User: The target is a bacterial DUF3764 domain-containing protein: MRLLMNAELSKTYADWKKVYDGHKWARDEANMKEILVGWCEEDQRIHVCFEVESMEVMEKFMEKHAEVIASSGHKQETTVVKILSDS

The starting nanobody, numbered sequentially along its chain, is: EVQLLESGGGLVQPGGSLRLSCAASGFTFDEFGMSWVRQAPGKGPEWVSGISGSGGRTYYADSVKGRFTISRDNSKNTLYLQMNSLRAEDTAVYYCARGPFRIPGFGELYRGQGTLVTVSS

Modelled complex:
Amino acid sequence: MRLLMNAELSKTYADWKKVYDGHKWARDEANMKEILVGWCEEDQRIHVCFEVESMEVMEKFMEKHAEVIASSGHKQETTVVKILSDS
Amino acid sequence: EVQLLESGGGLVQPGGSLRLSCAASGFTFDEFGMSWVRQAPGKGPEWVSGISGSGGRTYYADSVKGRFTISRDNSKNTLYLQMNSLRAEDTAVYYCARGPFRIPGFGELYRGQGTLVTVSS
């Protein structure tokens, strides 16, 4: 499945992206494939799409790496997710 | 099958206290953060509080900070919300949910039936 996510940041996109890029090893461990990542000027939010095996994989990832995610400036309470087909 | 069962709601006077409980089953409880979400009559869902899987991190909405305390007992698969200094605006149905934050399209699949809290003179 593909998860299309967007959220507010408490830091700059550049600061968030540095933490995000440094965390690729964790996404690889969870078999989370990046489809796209970017900043949307219109809504002032990050937009990210991952290919993952299940929502449970994403939930466990967010729990396991909560400190890194918090340090990135990702405002988790603002997160919106949509489930997309695989192709 | 994930199951979440809230209890402990009721009628209470302003300034009073209640303790809500949520019994969890069908998943490894300590691997997941948990949250409380409330819905007042005629309003949308409002995230109240969240807690990490271990219980080591807690989070609160500004509207409840200092009055409510989230906790968990992983040996009993139970989530708690201690609500003190209750106000009329705290009147709502309270739901427990899997995940430490409310994420639309995500956490709504894993919440209970809710327990009603009414704060009235």
């Amino acid at each position: 499945m593909r998860l299309l996510m967007n959220a507010e940041l408490s830091k700059t996109y550049a600061d968030w992206k540095k933490v995000y890029d440094g965390h690729k090893w964790a996404r690889d461990e969870a078999n989370m494939k990046e489809i796209l990542v970017g900043w949307c000027e219109e809504d002032q939010r990050i937009h990210v799409c991952f290919e993952v095996e299940s929502m449970e994989v994403m939930e466990k990832f967010m729990e396991k790496h909560a400190e890194v995610i918090a340090s990135s400036g990702h405002k988790q309470e603002t997160t919106v997710v949509k489930i997309l087909s695989d192709s | 099958e994930v199951q979440l069962l809230e209890s402990g709601g009721g009628l209470v006077q302003p300034g009073g206290s209640l303790r809500l409980s949520c019994a969890a089953s069908g998943f490894t409880f300590d691997e997941f953060g948990m949250s409380w979400v409330r819905q007042a009559p005629g309003k949308g869902p409002e995230w109240v509080s969240g807690i990490s899987g271990s219980g080591g991190r807690t989070y609160y909405a500004d509207s409840v900070k200092g009055r409510f305390t989230i906790s968990r007992d992983n040996s009993k698969n139970t989530l708690y919300l201690q609500m003190n200094s209750l106000r009329a605006e705290d009147t709502a149905v309270y739901y427990c949910a899997r995940g430490p934050f409310r994420i639309p399209g995500f956490g709504e699949l894993y919440r209970g039936q809710g327990t009603l809290v009414t704060v009235s003179s």

Reply: All structures and binding changes described here are computational predictions, not experimental observations.

User: What happens if the nanobody gets tyrosine in place of Phe32, threonine in place of Arg57, glycine in place of Pro104 and asparagine in place of Phe106?

Reply: This design ranks lower, so the starting nanobody remains the template. Originally, Phe32 rests against target Glu56, Glu59 and Lys60, Arg57 forms a salt bridge with target Glu67, and Phe106 meets target Met55. The variant cannot be placed reliably, leaving the cause unclear.

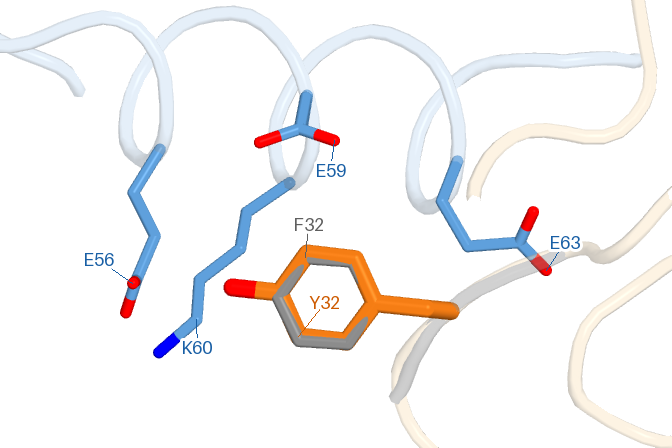
Tyrosine in place of Phe32 near target Glu56, Glu59, Lys60 and Glu63, with the old side chain gray, the new orange and the target blue. Here and below, any dashes link polar atoms that lie close in one sampled model; the description keeps to bonds found in a majority of the models.

User: What about isoleucine in place of Pro100 and tyrosine in place of Glu108?

Reply: The pair is predicted to be beneficial and becomes the template. In CDR3, Ile100 only grazes target Gln76, and position 108 makes no lasting contact before or after. Neighboring Phe101 trades target Gln76 for the hydrophobic Met55, Met58 and Val81, while the binder's Ile103 and Phe106 lose packing. The benefit may come indirectly, from a rearranged loop.

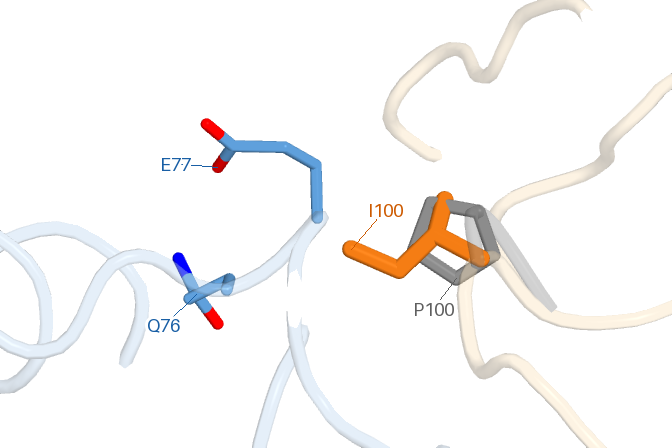
Isoleucine in place of Pro100, near target Gln76 and Glu77.

User: And tyrosine in place of Arg57 with isoleucine in place of Pro104?

Reply: The predicted effect is negative. In CDR2, Tyr57 exchanges the salt bridge for packing against target Ala66 and Glu67. Ile104 keeps proline's contacts with target Val80 and Lys82 and adds a backbone hydrogen bond to Val81. However, the binder's Gly33 loses its backbone bond to target Glu63, and the losses may outweigh the gains.

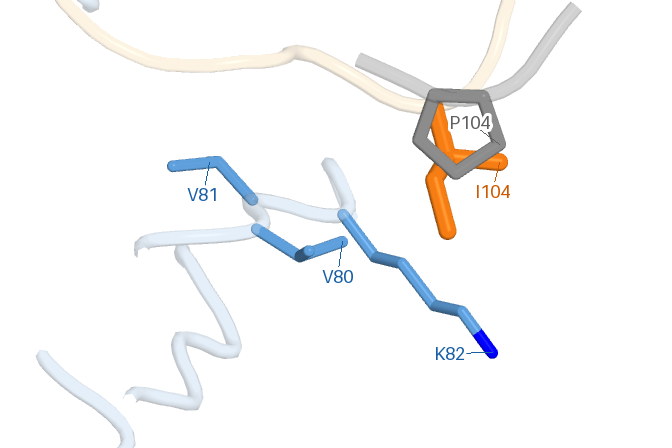
Isoleucine in place of Pro104, beside target Val80, Val81 and Lys82.

User: How about proline in place of Ile100 and lysine in place of Tyr108?

Reply: These mutations are predicted to diminish binding. Neither position touches the target much, but the binder's Phe101 leaves target Met55 and Met58, and its Arg102 loses a hydrogen bond to target Glu77. This again suggests an effect on loop shape.

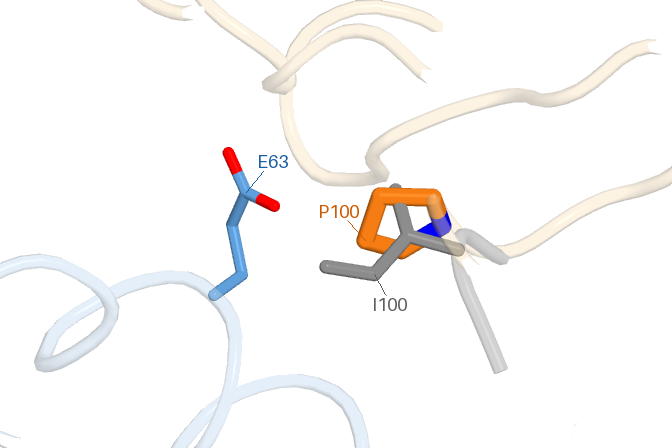
Proline in place of Ile100, near target Glu63.

User: What of threonine in place of Ser52, asparagine in place of Gly56, tyrosine in place of Arg57 and serine in place of Gly99?

Reply: Together they are predicted to boost binding, and all four enter the template. CDR2 gathers around target Glu63: Thr52 and Ser54 hydrogen-bond to it, Asn56 brushes it, and Tyr57 lies against it and Ala66, giving up the Glu67 salt bridge. The binder's Ser99 and Gly33 gain hydrogen bonds to target Glu59, although its Glu31 and Phe32 lose contacts. Hydroxyls make good partners for carboxylates, which may explain the gain, but no mutation can be credited alone.

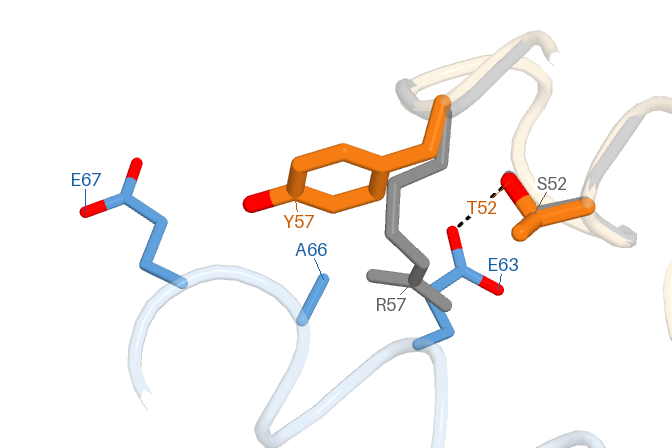
Tyrosine in place of Arg57 and threonine in place of Ser52, near target Glu63, Ala66 and Glu67.

User: What follows from valine in place of Ile103 and leucine in place of Phe106?

Reply: The design ranks far lower and has no dependable docking position. In the template, Ile103 only skims target Val81 and Phe106 has no stable contact, so the contacts do not explain the drop.

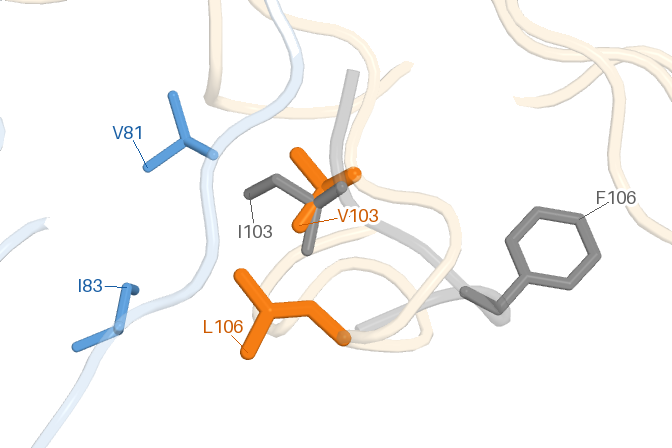
Leucine in place of Phe106 and valine in place of Ile103, near target Val81 and Ile83.

User: And phenylalanine in place of Tyr57 with alanine in place of Tyr59?

Reply: This is predicted to be strongly deleterious, with no trustworthy complex. Tyr57 normally covers target Glu63 and Ala66, while Tyr59 covers target Gln76 and Glu77. Losing the first hydroxyl, the second ring or both could be responsible.

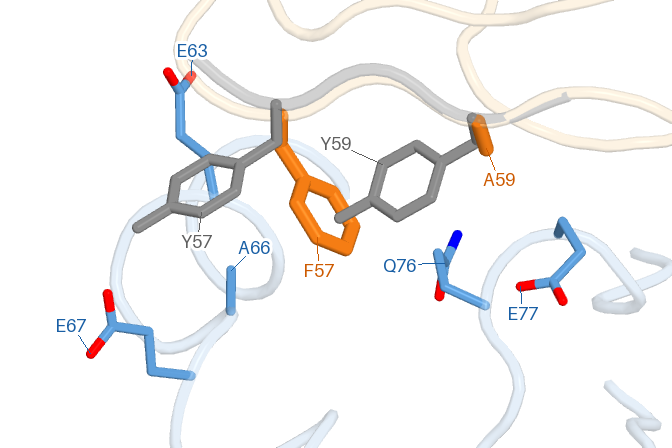
Phenylalanine in place of Tyr57 and alanine in place of Tyr59, near target Glu63, Ala66, Gln76 and Glu77.

User: What about serine in place of Thr52 and arginine in place of Tyr57?

Reply: Restoring these residues is predicted to be damaging. Ser52 hardly reaches target Glu63, the binder's Ser54 loses a hydrogen bond there, and Arg57 does not recover its salt bridge. CDR1 regains contacts through Glu31 and Phe32, apparently too little to compensate.

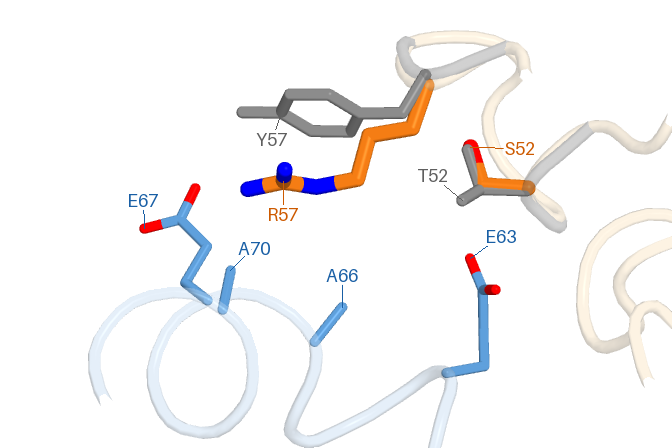
Arginine in place of Tyr57 and serine in place of Thr52, near target Glu63, Ala66, Glu67 and Ala70.

User: How do asparagine in place of Ser54 and isoleucine in place of Pro104 fare?

Reply: Their predicted effect is strongly negative. Ile104 again bonds to target Val81, but Asn54 keeps only the backbone bond to target Glu63. That glutamate also loses the binder's Thr52 hydrogen bond and Tyr57 packing, suggesting that the small serine supports the whole cluster.

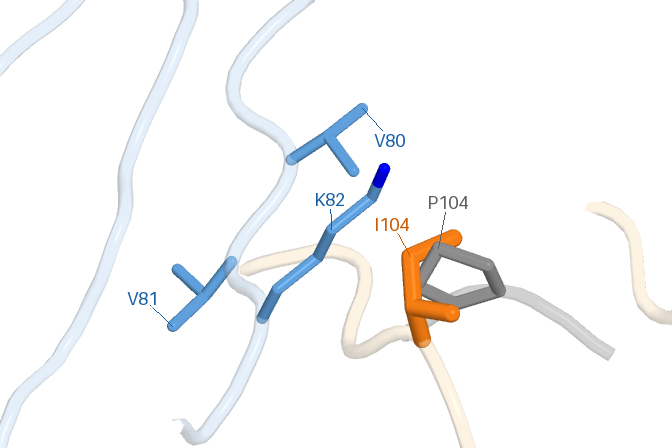
Isoleucine in place of Pro104, with target Val80, Val81 and Lys82.

User: And tyrosine in place of Gly53 with histidine in place of Arg102?

Reply: The pair ranks much lower, and the nanobody sits differently. Gly53 lay lightly against target Glu63, whereas Tyr53 meets target Glu67. Arg102 ran along target Glu77 to Val81, pairing backbones with Thr79 and Val81, but His102 holds no steady contact. Either added bulk or disrupted strand pairing could drive the shift.

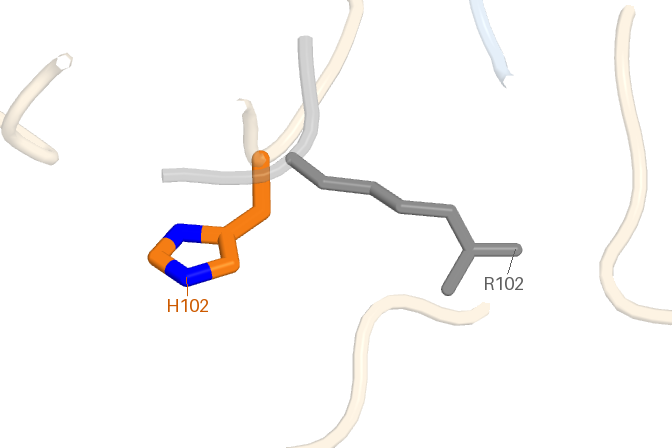
Histidine in place of Arg102, with no target residue close enough to draw.

User: What about alanine in place of Gly53, asparagine in place of Ser54, alanine in place of Phe101 and glutamate in place of Arg102?

Reply: They are predicted to diminish binding sharply, and no reliable arrangement emerges. Phe101 had nestled among target Met5, Met55, Met58, Met62 and Val81, a hydrophobic patch alanine could hardly cover. Glu102 also brings negative charge toward an acidic surface, though the individual effects cannot be separated.

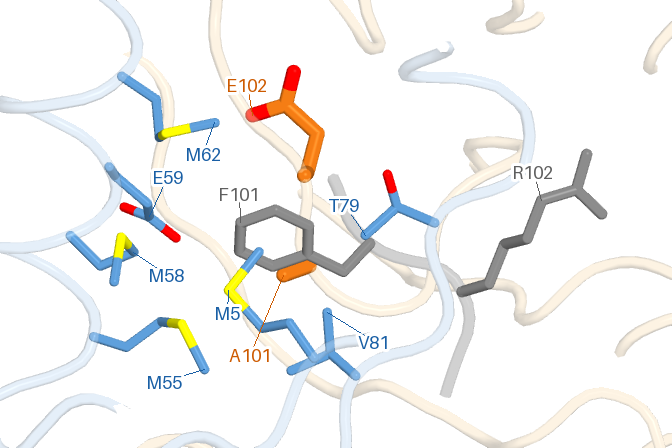
Alanine in place of Phe101 and glutamate in place of Arg102, near target Met5, Met55, Met58, Met62 and Val81.

User: And leucine in place of both Tyr59 and Ser99?

Reply: That is predicted to be highly damaging, leaving the placement uncertain. Leucine cannot reproduce Ser99's side-chain hydrogen bond to target Glu59, and may fit target Gln76 and Glu77 less well than tyrosine.

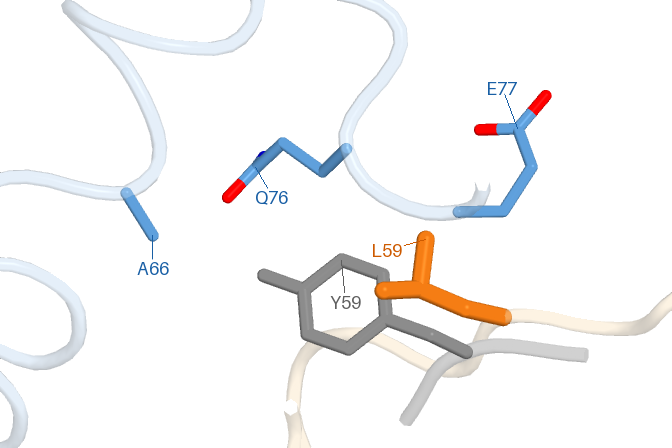
Leucine in place of Tyr59, near target Ala66, Gln76 and Glu77.

User: What of glycine in place of Asn56 and isoleucine in place of Pro104?

Reply: This design ranks far lower. Position 56 still just brushes target Glu63 and Ile104 adds its backbone bond, but the binder's Phe101 loses target Met5, Met55 and Met58. That may contribute, though the contacts do not clearly explain so large a drop.

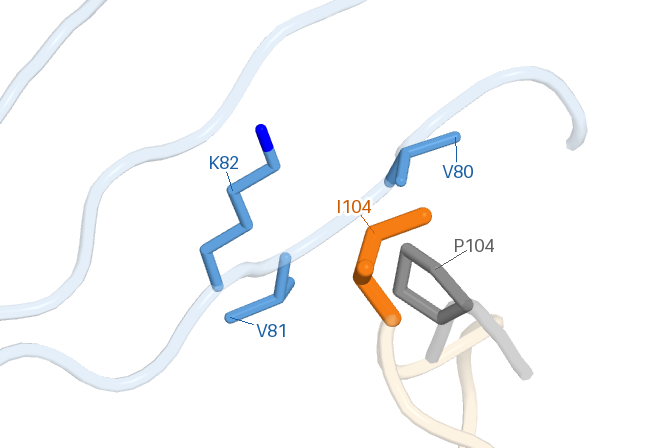
Isoleucine in place of Pro104, alongside target Val80, Val81 and Lys82.

User: How about serine in place of Thr52 and threonine in place of Tyr57?

Reply: The predicted effect is very negative. Ser52 lacks threonine's hydrogen bond and packing with target Glu63, and Thr57 loses hold of target Glu63 and Ala66. Ser52 with Arg57 fared less badly, so reach probably matters at position 57.

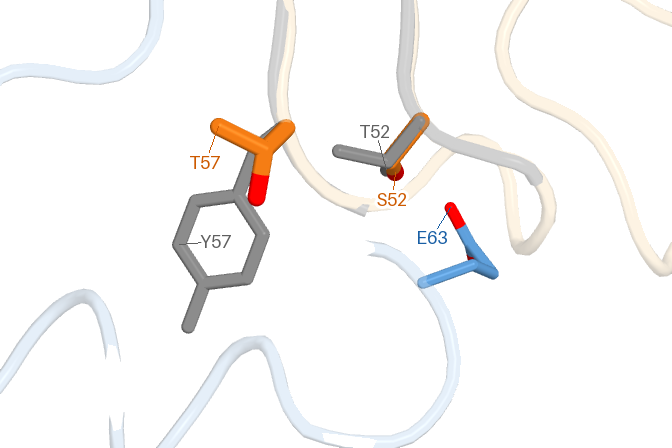
Threonine in place of Tyr57 and serine in place of Thr52, near target Glu63.

User: And tyrosine in place of Gly33 with arginine in place of Tyr57?

Reply: These are predicted to be severely deleterious, with no credible pose. Gly33's backbone bonds to target Glu59, so a ring there may crowd the interface, while arginine probably sacrifices Tyr57's packing.

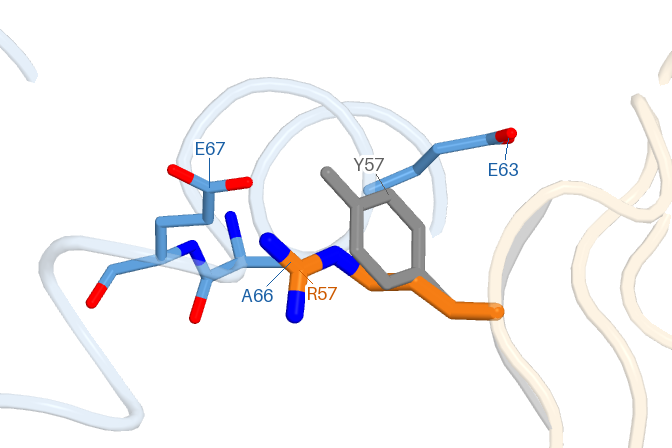
Arginine in place of Tyr57, near target Glu63, Ala66 and Glu67.

User: What about tyrosine in place of Glu31, asparagine in place of Thr52, tyrosine in place of Ser99 and tryptophan in place of Ile103?

Reply: The combination ranks much lower and cannot be positioned with confidence. Glu31 and Ile103 made only glancing contacts, but Thr52 and Ser99 bonded to target Glu63 and Glu59, respectively. Larger side chains may not fit those sites.

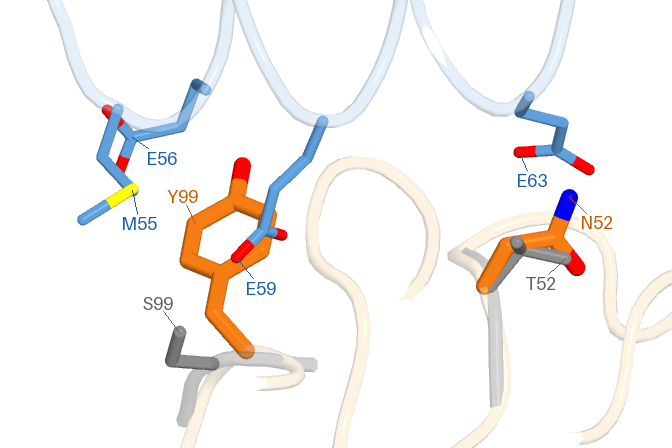
Tyrosine in place of Ser99 and asparagine in place of Thr52, near target Met55, Glu56, Glu59 and Glu63.

User: And valine in place of Ile103 with isoleucine in place of Pro104?

Reply: This pair is predicted to be advantageous and becomes the template. Val103 settles against target Met55 and Ile83. Ile104 retains packing with target Val80 and Lys82 and bonds to Val81, plausibly through the backbone NH that proline lacks. The binder's Ser99 loses its hydrogen bond, and Phe101 trades target Met5 and Met55 for Gln76. Both mutations also appear in lower-ranking designs, so their value seems to depend on the accompanying changes.

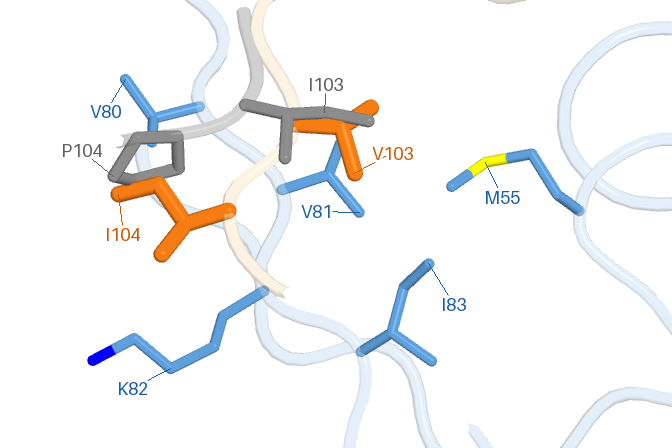
Isoleucine in place of Pro104 and valine in place of Ile103, near target Met55 and Val80 to Ile83.

User: Which design is best overall, and what does this target want?

Reply: That last template is best, ranking far higher than the start: EVQLLESGGGLVQPGGSLRLSCAASGFTFDEFGMSWVRQAPGKGPEWVSGITGSGNYTYYADSVKGRFTISRDNSKNTLYLQMNSLRAEDTAVYYCARSIFRVIGFGYLYRGQGTLVTVSS

It carries Thr52, Asn56, Tyr57, Ser99, Ile100, Val103, Ile104 and Tyr108.

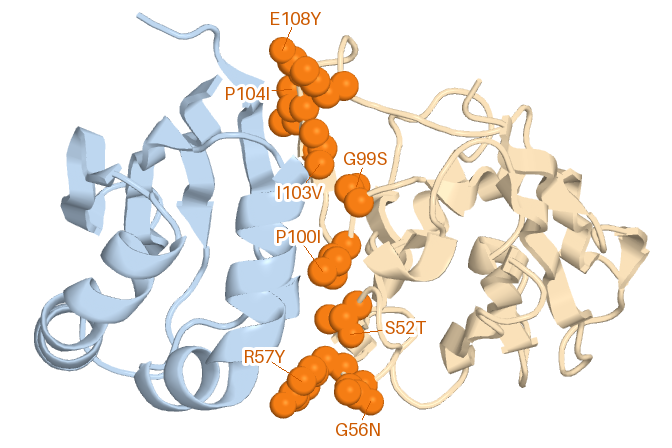
The final complex, with the target pale blue, the binder pale orange and mutated side chains as orange spheres.

Along the target's acidic helical surface, the predictions favor small hydroxyl residues at binder positions 52 and 54 for target Glu63, and tyrosines at 57 and 59 to cover target Glu63, Ala66, Gln76 and Glu77. The backbones of the binder's Gly33 and Ile100 hold target Glu59.

In CDR3, they favor aromatic Phe101 against target Met62, Gln76 and Thr79, Arg102 pairing backbones with target Val81, and branched hydrophobic residues together at 103 and 104 along that strand. They disfavor designs that add bulk at binder positions 33, 53 or 99, shorten Tyr57 or Tyr59, or replace Ser54, Phe101, Arg102 or Phe106, although these cautions all come from combined mutations.